How does a small protein hold a surface that is greasy in one place and charged in both signs around it? That is the problem posed by this site on YusO, a putative HTH-type transcriptional regulator from Acidobacteriota. One part of the site is a helical patch with L33, F47, F113, V117 and L120, edged by R121 and E124. Nearby lie R51 and H55, then a loop carrying the acids E56 and E57 beside the basic R58. R68 and E96 add further charge.

The target, possibly one domain of the full protein, is: MDNSPVNDVSCGSHPCPVSAALIEAARTLEMRLEQALTPLQLSLAKFGVLRCLVHEERPLPLSAIAQRQKCVRSNMTQLTDRLEADGLVRRVDDPEDRRAVLAEPTPAGKVAFERAVEVLRAEEERFLMGLSADERGVMTDLVRRFVACEAHVAT

The binder is a nanobody, and its starting sequence is: QVQLVESGGGLVQAGGTLKLSCAASGSLSSSATLAWYRQAPGKQRELVASISGSGSTYYADSVKGRFTISKDNAENTLYLRMNSLKPEDTAVYYCKAKEIPGFEVLDYWGQGTQVTVSS

The two are predicted to dock like this:
């Protein structure tokens, strides 16, 4: 039973230790992943754009990237400008839609993405090191169910 | 592991139609990006069409309006319907699947199927 509330999250009239623990875990993990990317001159936001472009295997309109990014909180145009200035992304015109600007990764952007994946995997393993494979599996299932329940409530 | 097997290639006259299939075996996520690539003799492999996990499609300019990519999640199969074929469409066509679960990149390629368009 939770009797040590760490933030303003509550479940009815009492703090819910599950909700508080999830918020703290998420914030801690994000902080550590951001720190791990700093020597690469990347952020989670920049990584998320690169991941989206690499995953889709095609140039994407900026609006599509913005829609796919659950972990990106900054203005997509500004973020793409920064990535282009870094030489990691380039813009391509869409001949079918004059108002659409497409983005794709450069060769340097693909290398940066691969390097970031290695660094992020290592940091994630350090974060989860105290959990068994079975425990990680159970936690994944529980978090997925939690996220699905939240989506249903939004209707 | 995921294995991809293409079929439906062959010889066709210009203006003709072919339908390529790519059967996926193993555990491929429904969120995977699926794509068709092609490689003509002496040229680099190029993207032809892709379809995202959500069903959003993309086509190279050279095939827009002539080719249609689709997938059947129940049959675990990717398709490419090619209409109004031209000699320049002659190539080996490859099926590709890409997943990025967490921080791991998984690329799967088929072995390719030959499409030859005669004038």

Residues are numbered sequentially along each chain, not by an antibody scheme. In the starting model, the third binding loop (CDR3) does most of the work. F103 sits in the greasy patch, I100 packs against R51, H55 and F113, and K96 and K98 form salt bridges with E57. T33 in CDR1 and S56 and Y58 in CDR2 add contacts around the acidic loop.

Structures and outcomes here are all computed: each step reports a predicted change in binding, and none has been measured.

Step 1: S52E

S52, in the binder's CDR2, makes only slight contact with the target's E56 and R68. The substitution S52E puts a longer, negatively charged side chain between an acid and a base. Which neighbour matters more?

S52E is predicted to destabilize the complex by a large margin, so the starting design remains the baseline. The model no longer settles on a confident binding arrangement, which leaves no new contacts to read. Repulsion from E56 is a plausible inference.

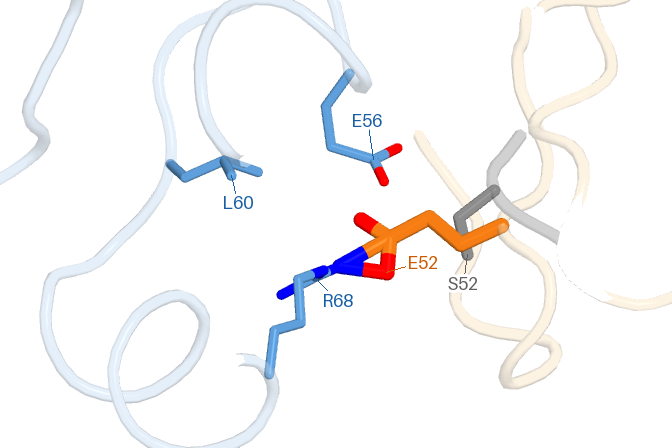
Close-up of S52E with the old side chain in gray, the new one in orange and target residues E56, L60 and R68 in blue. Here and below, any dashes link polar atoms that lie close in one sampled model; a bond that most other predictions lack is treated as absent in the text.

Step 2: T57K

T57, also in CDR2, just reaches the target's R58. What happens when T57K brings a positive charge towards a residue that is already positive?

Predicted binding is unchanged, and the baseline stays. K57 keeps no steady contact with the target. The likely reason is that a long, charged side chain at this spot can point into water, away from R58.

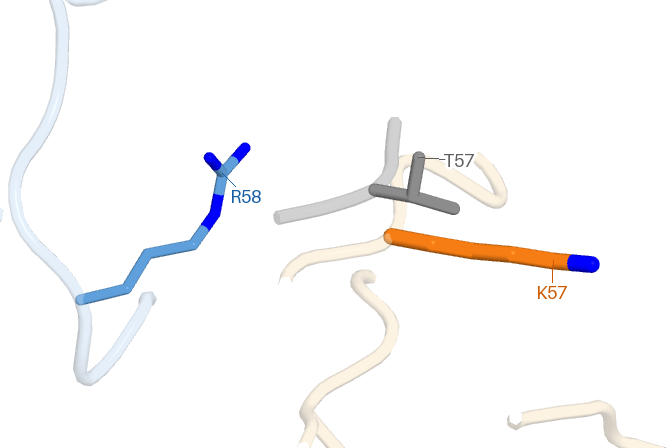
Close-up of T57K with target residue R58.

Step 3: G102D

G102 lies in CDR3 and has no side chain; its backbone hydrogen-bonds to the target's R51. G102D adds an acid close to that base. Does the opposite charge help?

The modelled interface deteriorates severely, and the baseline is kept. No confident arrangement remains, so the hoped-for charge pairing cannot be seen. One inference is that this position has little room for any side chain, even one of suitable charge.

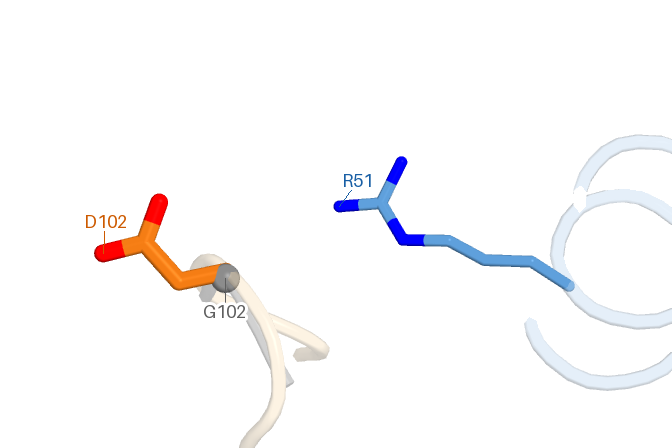
Close-up of G102D with target residue R51.

Step 4: T33K

T33, in CDR1, uses its side chain to hydrogen-bond to the backbone of the target's H55, and it packs against E56. T33K offers a positive charge to the neighbouring acids E56 and E57. Is that a good exchange for a small hydroxyl?

A large predicted loss follows, and the baseline does not move. The model again finds no confident arrangement. Lysine is much longer than threonine, and it probably cannot fit where the small side chain did, despite the favourable charge.

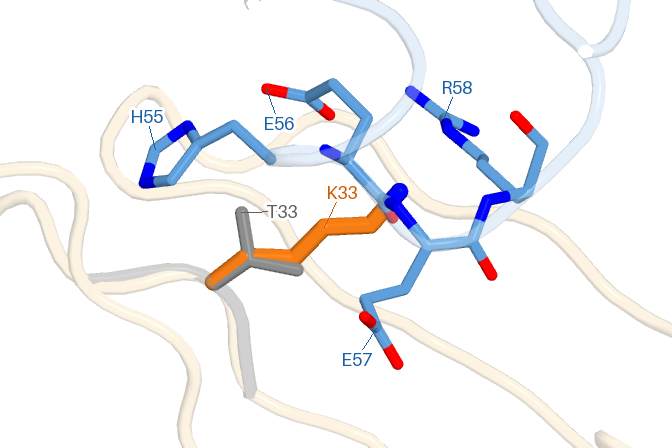
Close-up of T33K, laid onto the earlier design's pose, with target residues H55, E56, E57 and R58.

Step 5: S54D

S54 sits in CDR2 and has no steady contact with the target. S54D gives it a negative charge, in a region where the target has both R68 and E56. Which one does it find?

S54D is predicted to bind better, a plain gain, and it becomes the new baseline. D54 forms a salt bridge with R68. Elsewhere, T33 gains a hydrogen bond to H55 and S52 gains one to E56. The attraction between D54 and R68 is the likeliest source of the gain.

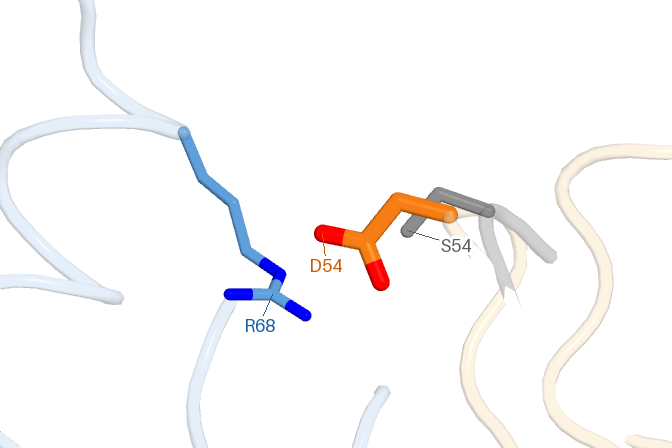
Close-up of S54D with target residue R68.

Step 6: D107E

D107, near the end of CDR3, holds its negative charge close to the target's E57, an unfavourable pairing. D107E keeps the charge but lengthens the side chain. Does the extra length matter?

The prediction shows no real change, and S54D remains the baseline. E107 has no steady target contact, so the like-charge clash is relieved. K98 gains a side-chain hydrogen bond to the backbone of V54, and G102 a backbone one to R51, while T33 loses its bond to H55. These shifts may simply offset one another.

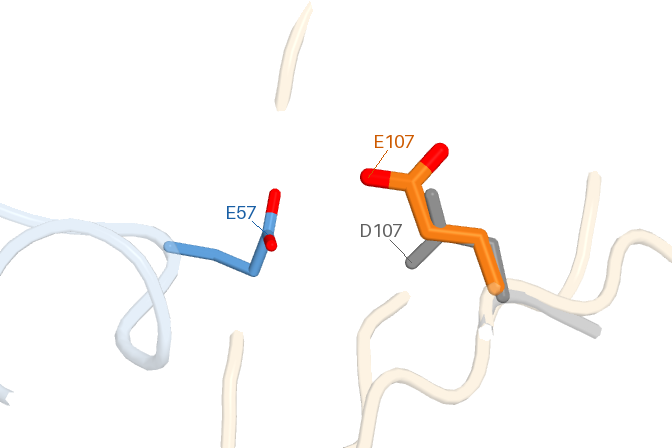
Close-up of D107E with target residue E57.

Step 7: T57H

T57 still makes only slight contact with R58. T57H replaces it with a larger, ring-shaped polar side chain. Can the ring find more to hold?

Predicted binding stays level, and the baseline is unchanged. H57 touches R58 as lightly as threonine did. Like lysine earlier, histidine seems to sit at an exposed edge where the side chain counts for little.

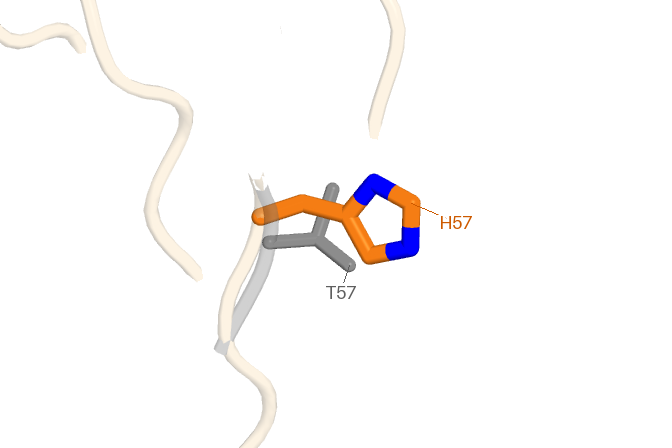
Close-up of T57H, with no target residue close enough to be drawn.

Step 8: P101R

P101 lies in CDR3 between I100 and G102 but has no steady contact of its own. P101R exchanges a rigid, uncharged residue for a long, positively charged one. Can a position that does not touch the target affect binding?

P101R is predicted to stabilize the complex strongly, and it joins S54D in the new baseline. R101 itself still makes no steady contact. Around it, T33 gains a hydrogen bond to E56, and A35 and Y37 now pack on E57. T33 loses a hydrogen bond to H55, Y58 its packing on P59, and K64 its packing on E96. The contacts do not explain so large a gain, nor do they show whether losing proline or adding charge matters more.

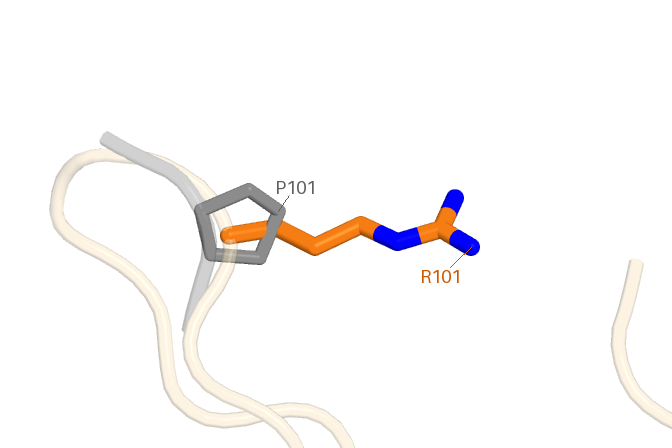
Close-up of P101R, with no target residue close enough to be drawn.

Step 9: F103L

F103, in CDR3, packs against the target's L33, F47, V117, L120, R121 and E124. F103L keeps a greasy side chain but gives up the aromatic ring. Is greasiness enough?

The complex is predicted to be far less stable, so the baseline stands. L103 reaches only F47 and L120. T33 and S56 gain hydrogen bonds, to H55 and R58, and T33 packs on E57, but A35 no longer does. Leucine is probably too small to fill the space that phenylalanine occupies.

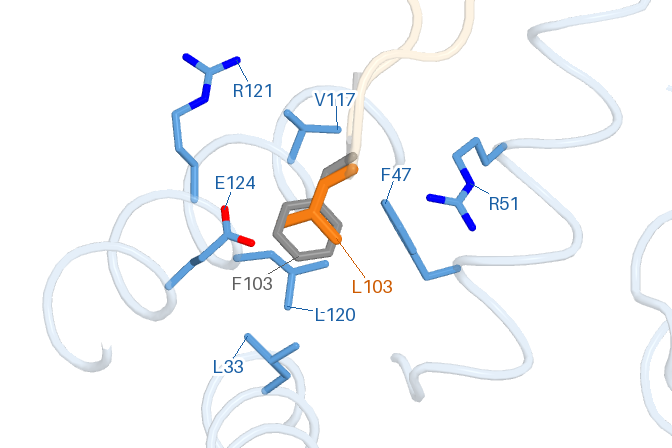
Close-up of F103L with target residues L33, F47, R51, V117, L120, R121 and E124.

Step 10: I100L

I100, in CDR3, packs against R51 and H55. I100L has the same size and greasiness with a different branching. Does the shape make a difference?

Predicted binding is unchanged, and the baseline is retained. L100 packs on the same two residues, and K98 gains a salt bridge with E57. The similar bulk of the two side chains probably accounts for the even result.

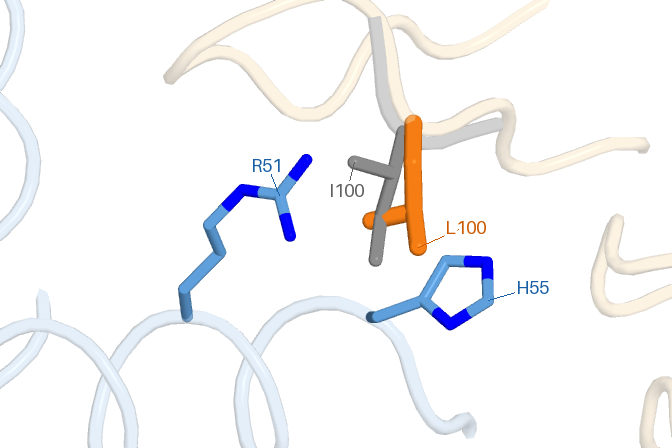
Close-up of I100L with target residues R51 and H55.

Step 11: S52D

In the current baseline, S52 hydrogen-bonds to E56. S52D brings in an acid shorter than the glutamate of the first step, again with E56 and R68 nearby. Could the shorter one suit both?

S52D is predicted to bind worse, a plain loss, and the baseline is kept. D52 does form a salt bridge with R68, but its charge also lies close to that of E56. T33 gains a hydrogen bond to H55 and loses its packing there. Repulsion from E56 probably outweighs the new attraction.

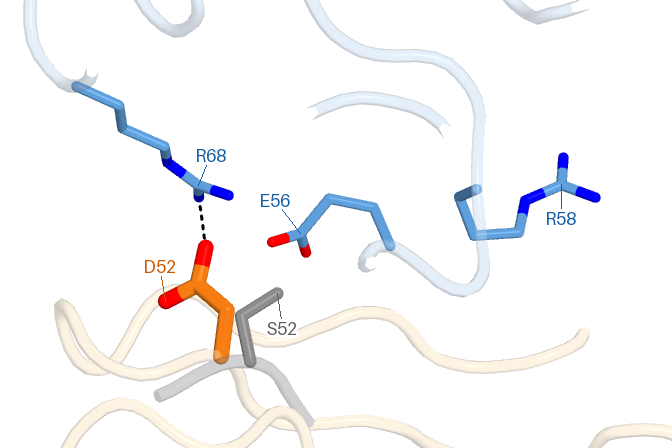
Close-up of S52D with target residues E56, R58 and R68.

Step 12: G102F

G102 still offers its backbone to R51. G102F places a large aromatic ring there, not far from the greasy patch. Does more surface mean more grip?

There is a large predicted loss, and the baseline holds. F102 keeps the backbone hydrogen bond and packs on E124. T33, S56 and K98 also gain polar contacts, with H55, R58 and E57, while A35 loses its packing on E57. The contacts alone do not account for the damage, though, as with aspartate, a lack of room for a side chain would fit.

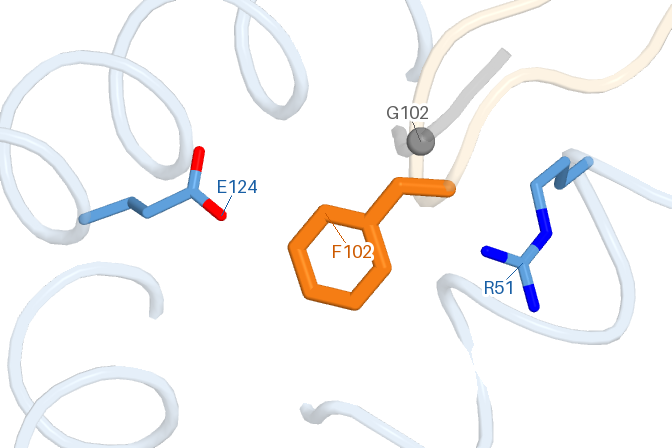
Close-up of G102F with target residues R51 and E124.

Step 13: F103D

F103 packs among L33, F47, V117 and L120, with R121 and E124 at the edge. F103D replaces the ring with a small, charged side chain. Could R121 make up for the lost packing?

The modelled interface deteriorates severely, and the baseline stays. No confident arrangement survives. A charge is poorly suited to a greasy patch, and aspartate cannot fill the space either.

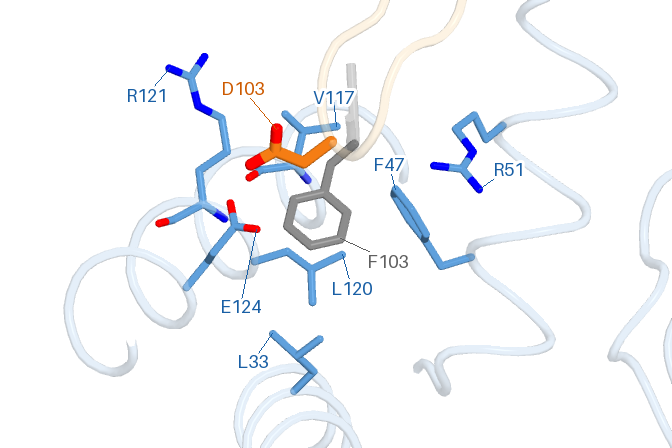
Close-up of F103D, laid onto the earlier design's pose, with target residues L33, F47, R51, V117, L120, R121 and E124.

Step 14: T33I

T33 now hydrogen-bonds to the backbone of H55 and to E56, and packs on H55. T33I has a similar branched shape but no hydroxyl. How much of the residue's value lies in its polarity?

Predicted binding is reduced, plainly though not drastically, and the baseline remains. I33 packs on H55 and E56 but makes neither hydrogen bond. Elsewhere, D61 comes near the like-charged E96. Losing the hydroxyl is the simplest explanation.

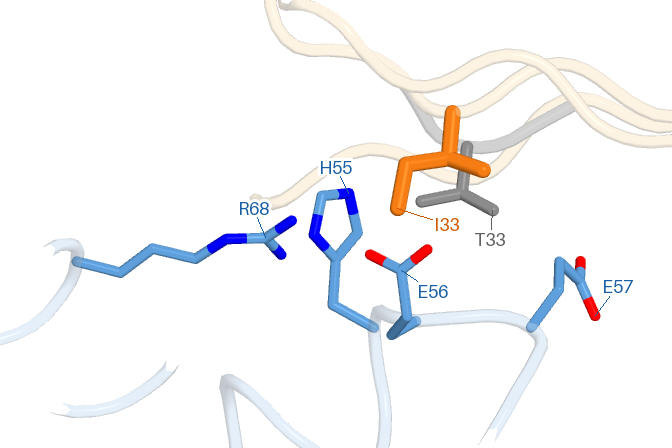
Close-up of T33I with target residues H55, E56, E57 and R68.

Step 15: E99Q

E99, in CDR3, makes slight contact with H55. E99Q keeps nearly the same shape and removes the negative charge. Is that charge doing anything?

Predicted binding does not change, and neither does the baseline. Q99 touches H55 just as lightly. The charge appears to matter little here, probably because the contact is so slight.

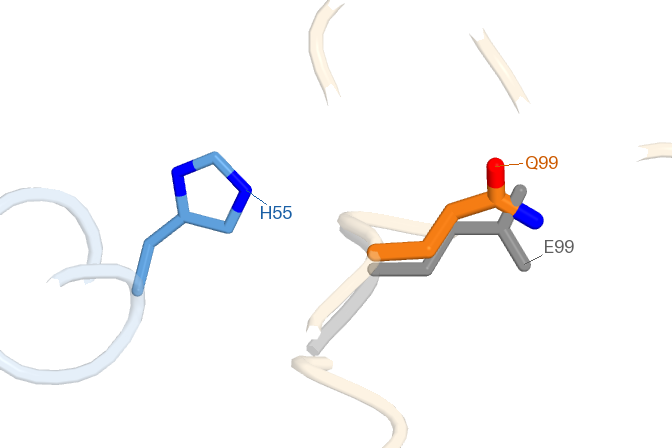
Close-up of E99Q with target residue H55.

Step 16: I100W

I100 packs on R51 and H55, where leucine has already proved an even exchange. I100W extends the side chain into a large double ring. Does the added bulk pay?

I100W is predicted to destabilize the complex by a wide margin, and the baseline is unchanged. W100 packs on the same two residues, and T33 even gains a hydrogen bond to H55, so the contacts do not show the cost. Tryptophan's size is the likely problem, since leucine is tolerated.

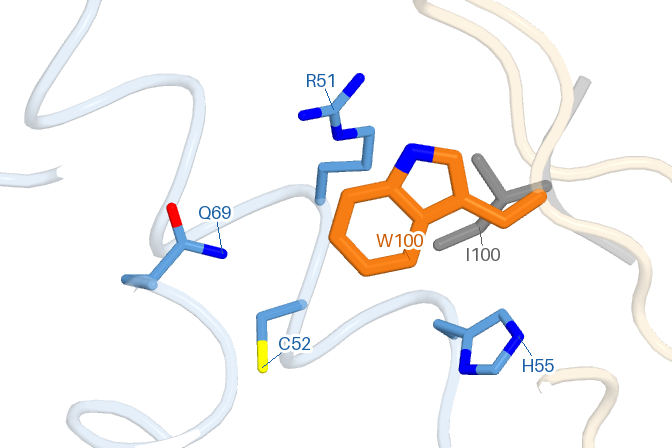
Close-up of I100W with target residues R51, C52, H55 and Q69.

The design that emerges

The best design overall carries two substitutions, S54D and P101R, and is predicted to bind far better than the starting one. Its sequence is: QVQLVESGGGLVQAGGTLKLSCAASGSLSSSATLAWYRQAPGKQRELVASISGDGSTYYADSVKGRFTISKDNAENTLYLRMNSLKPEDTAVYYCKAKEIRGFEVLDYWGQGTQVTVSS

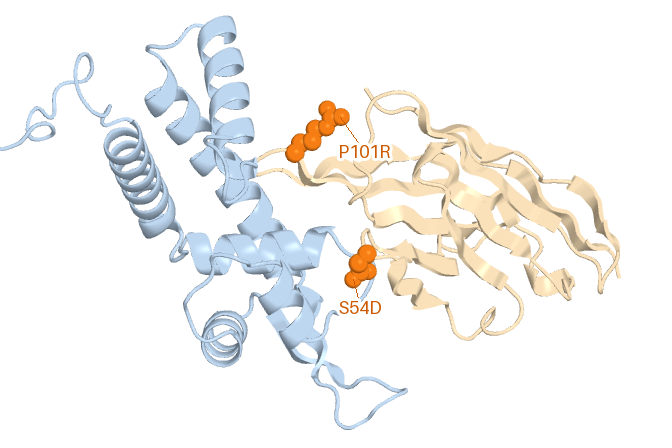
The whole final complex, with the target in pale blue, the binder in pale orange and the side chains that differ from the start as orange spheres.

What this target wants from a binder

The predictions favor a large aromatic side chain at 103, set into the patch formed by L33, F47, V117 and L120. Leucine is too little there, and a charge fares badly. Next to it, 102 is best left as glycine, since both an acid and an aromatic ring bring large predicted losses. Position 100 suits a mid-sized greasy residue, isoleucine or leucine, against R51 and H55, but not tryptophan.

Around the acidic loop, 33 favors a small side chain that can hydrogen-bond to H55 and E56. Lysine and isoleucine each lack part of that. Position 52 favors small, neutral serine, as both acids lose beside E56. Two residues along, at 54, an acid helps, probably through R68, although that salt bridge is not among the steady contacts of the final model. Placement therefore matters as much as charge.

K96 and K98 pair with E57 in the final model, which makes them sensible to keep, though no step tests them. Arginine at 101 is strongly favored for reasons the contacts leave open. Positions 57, 99 and 107 tolerate the changes tried, so they offer freedom more than grip.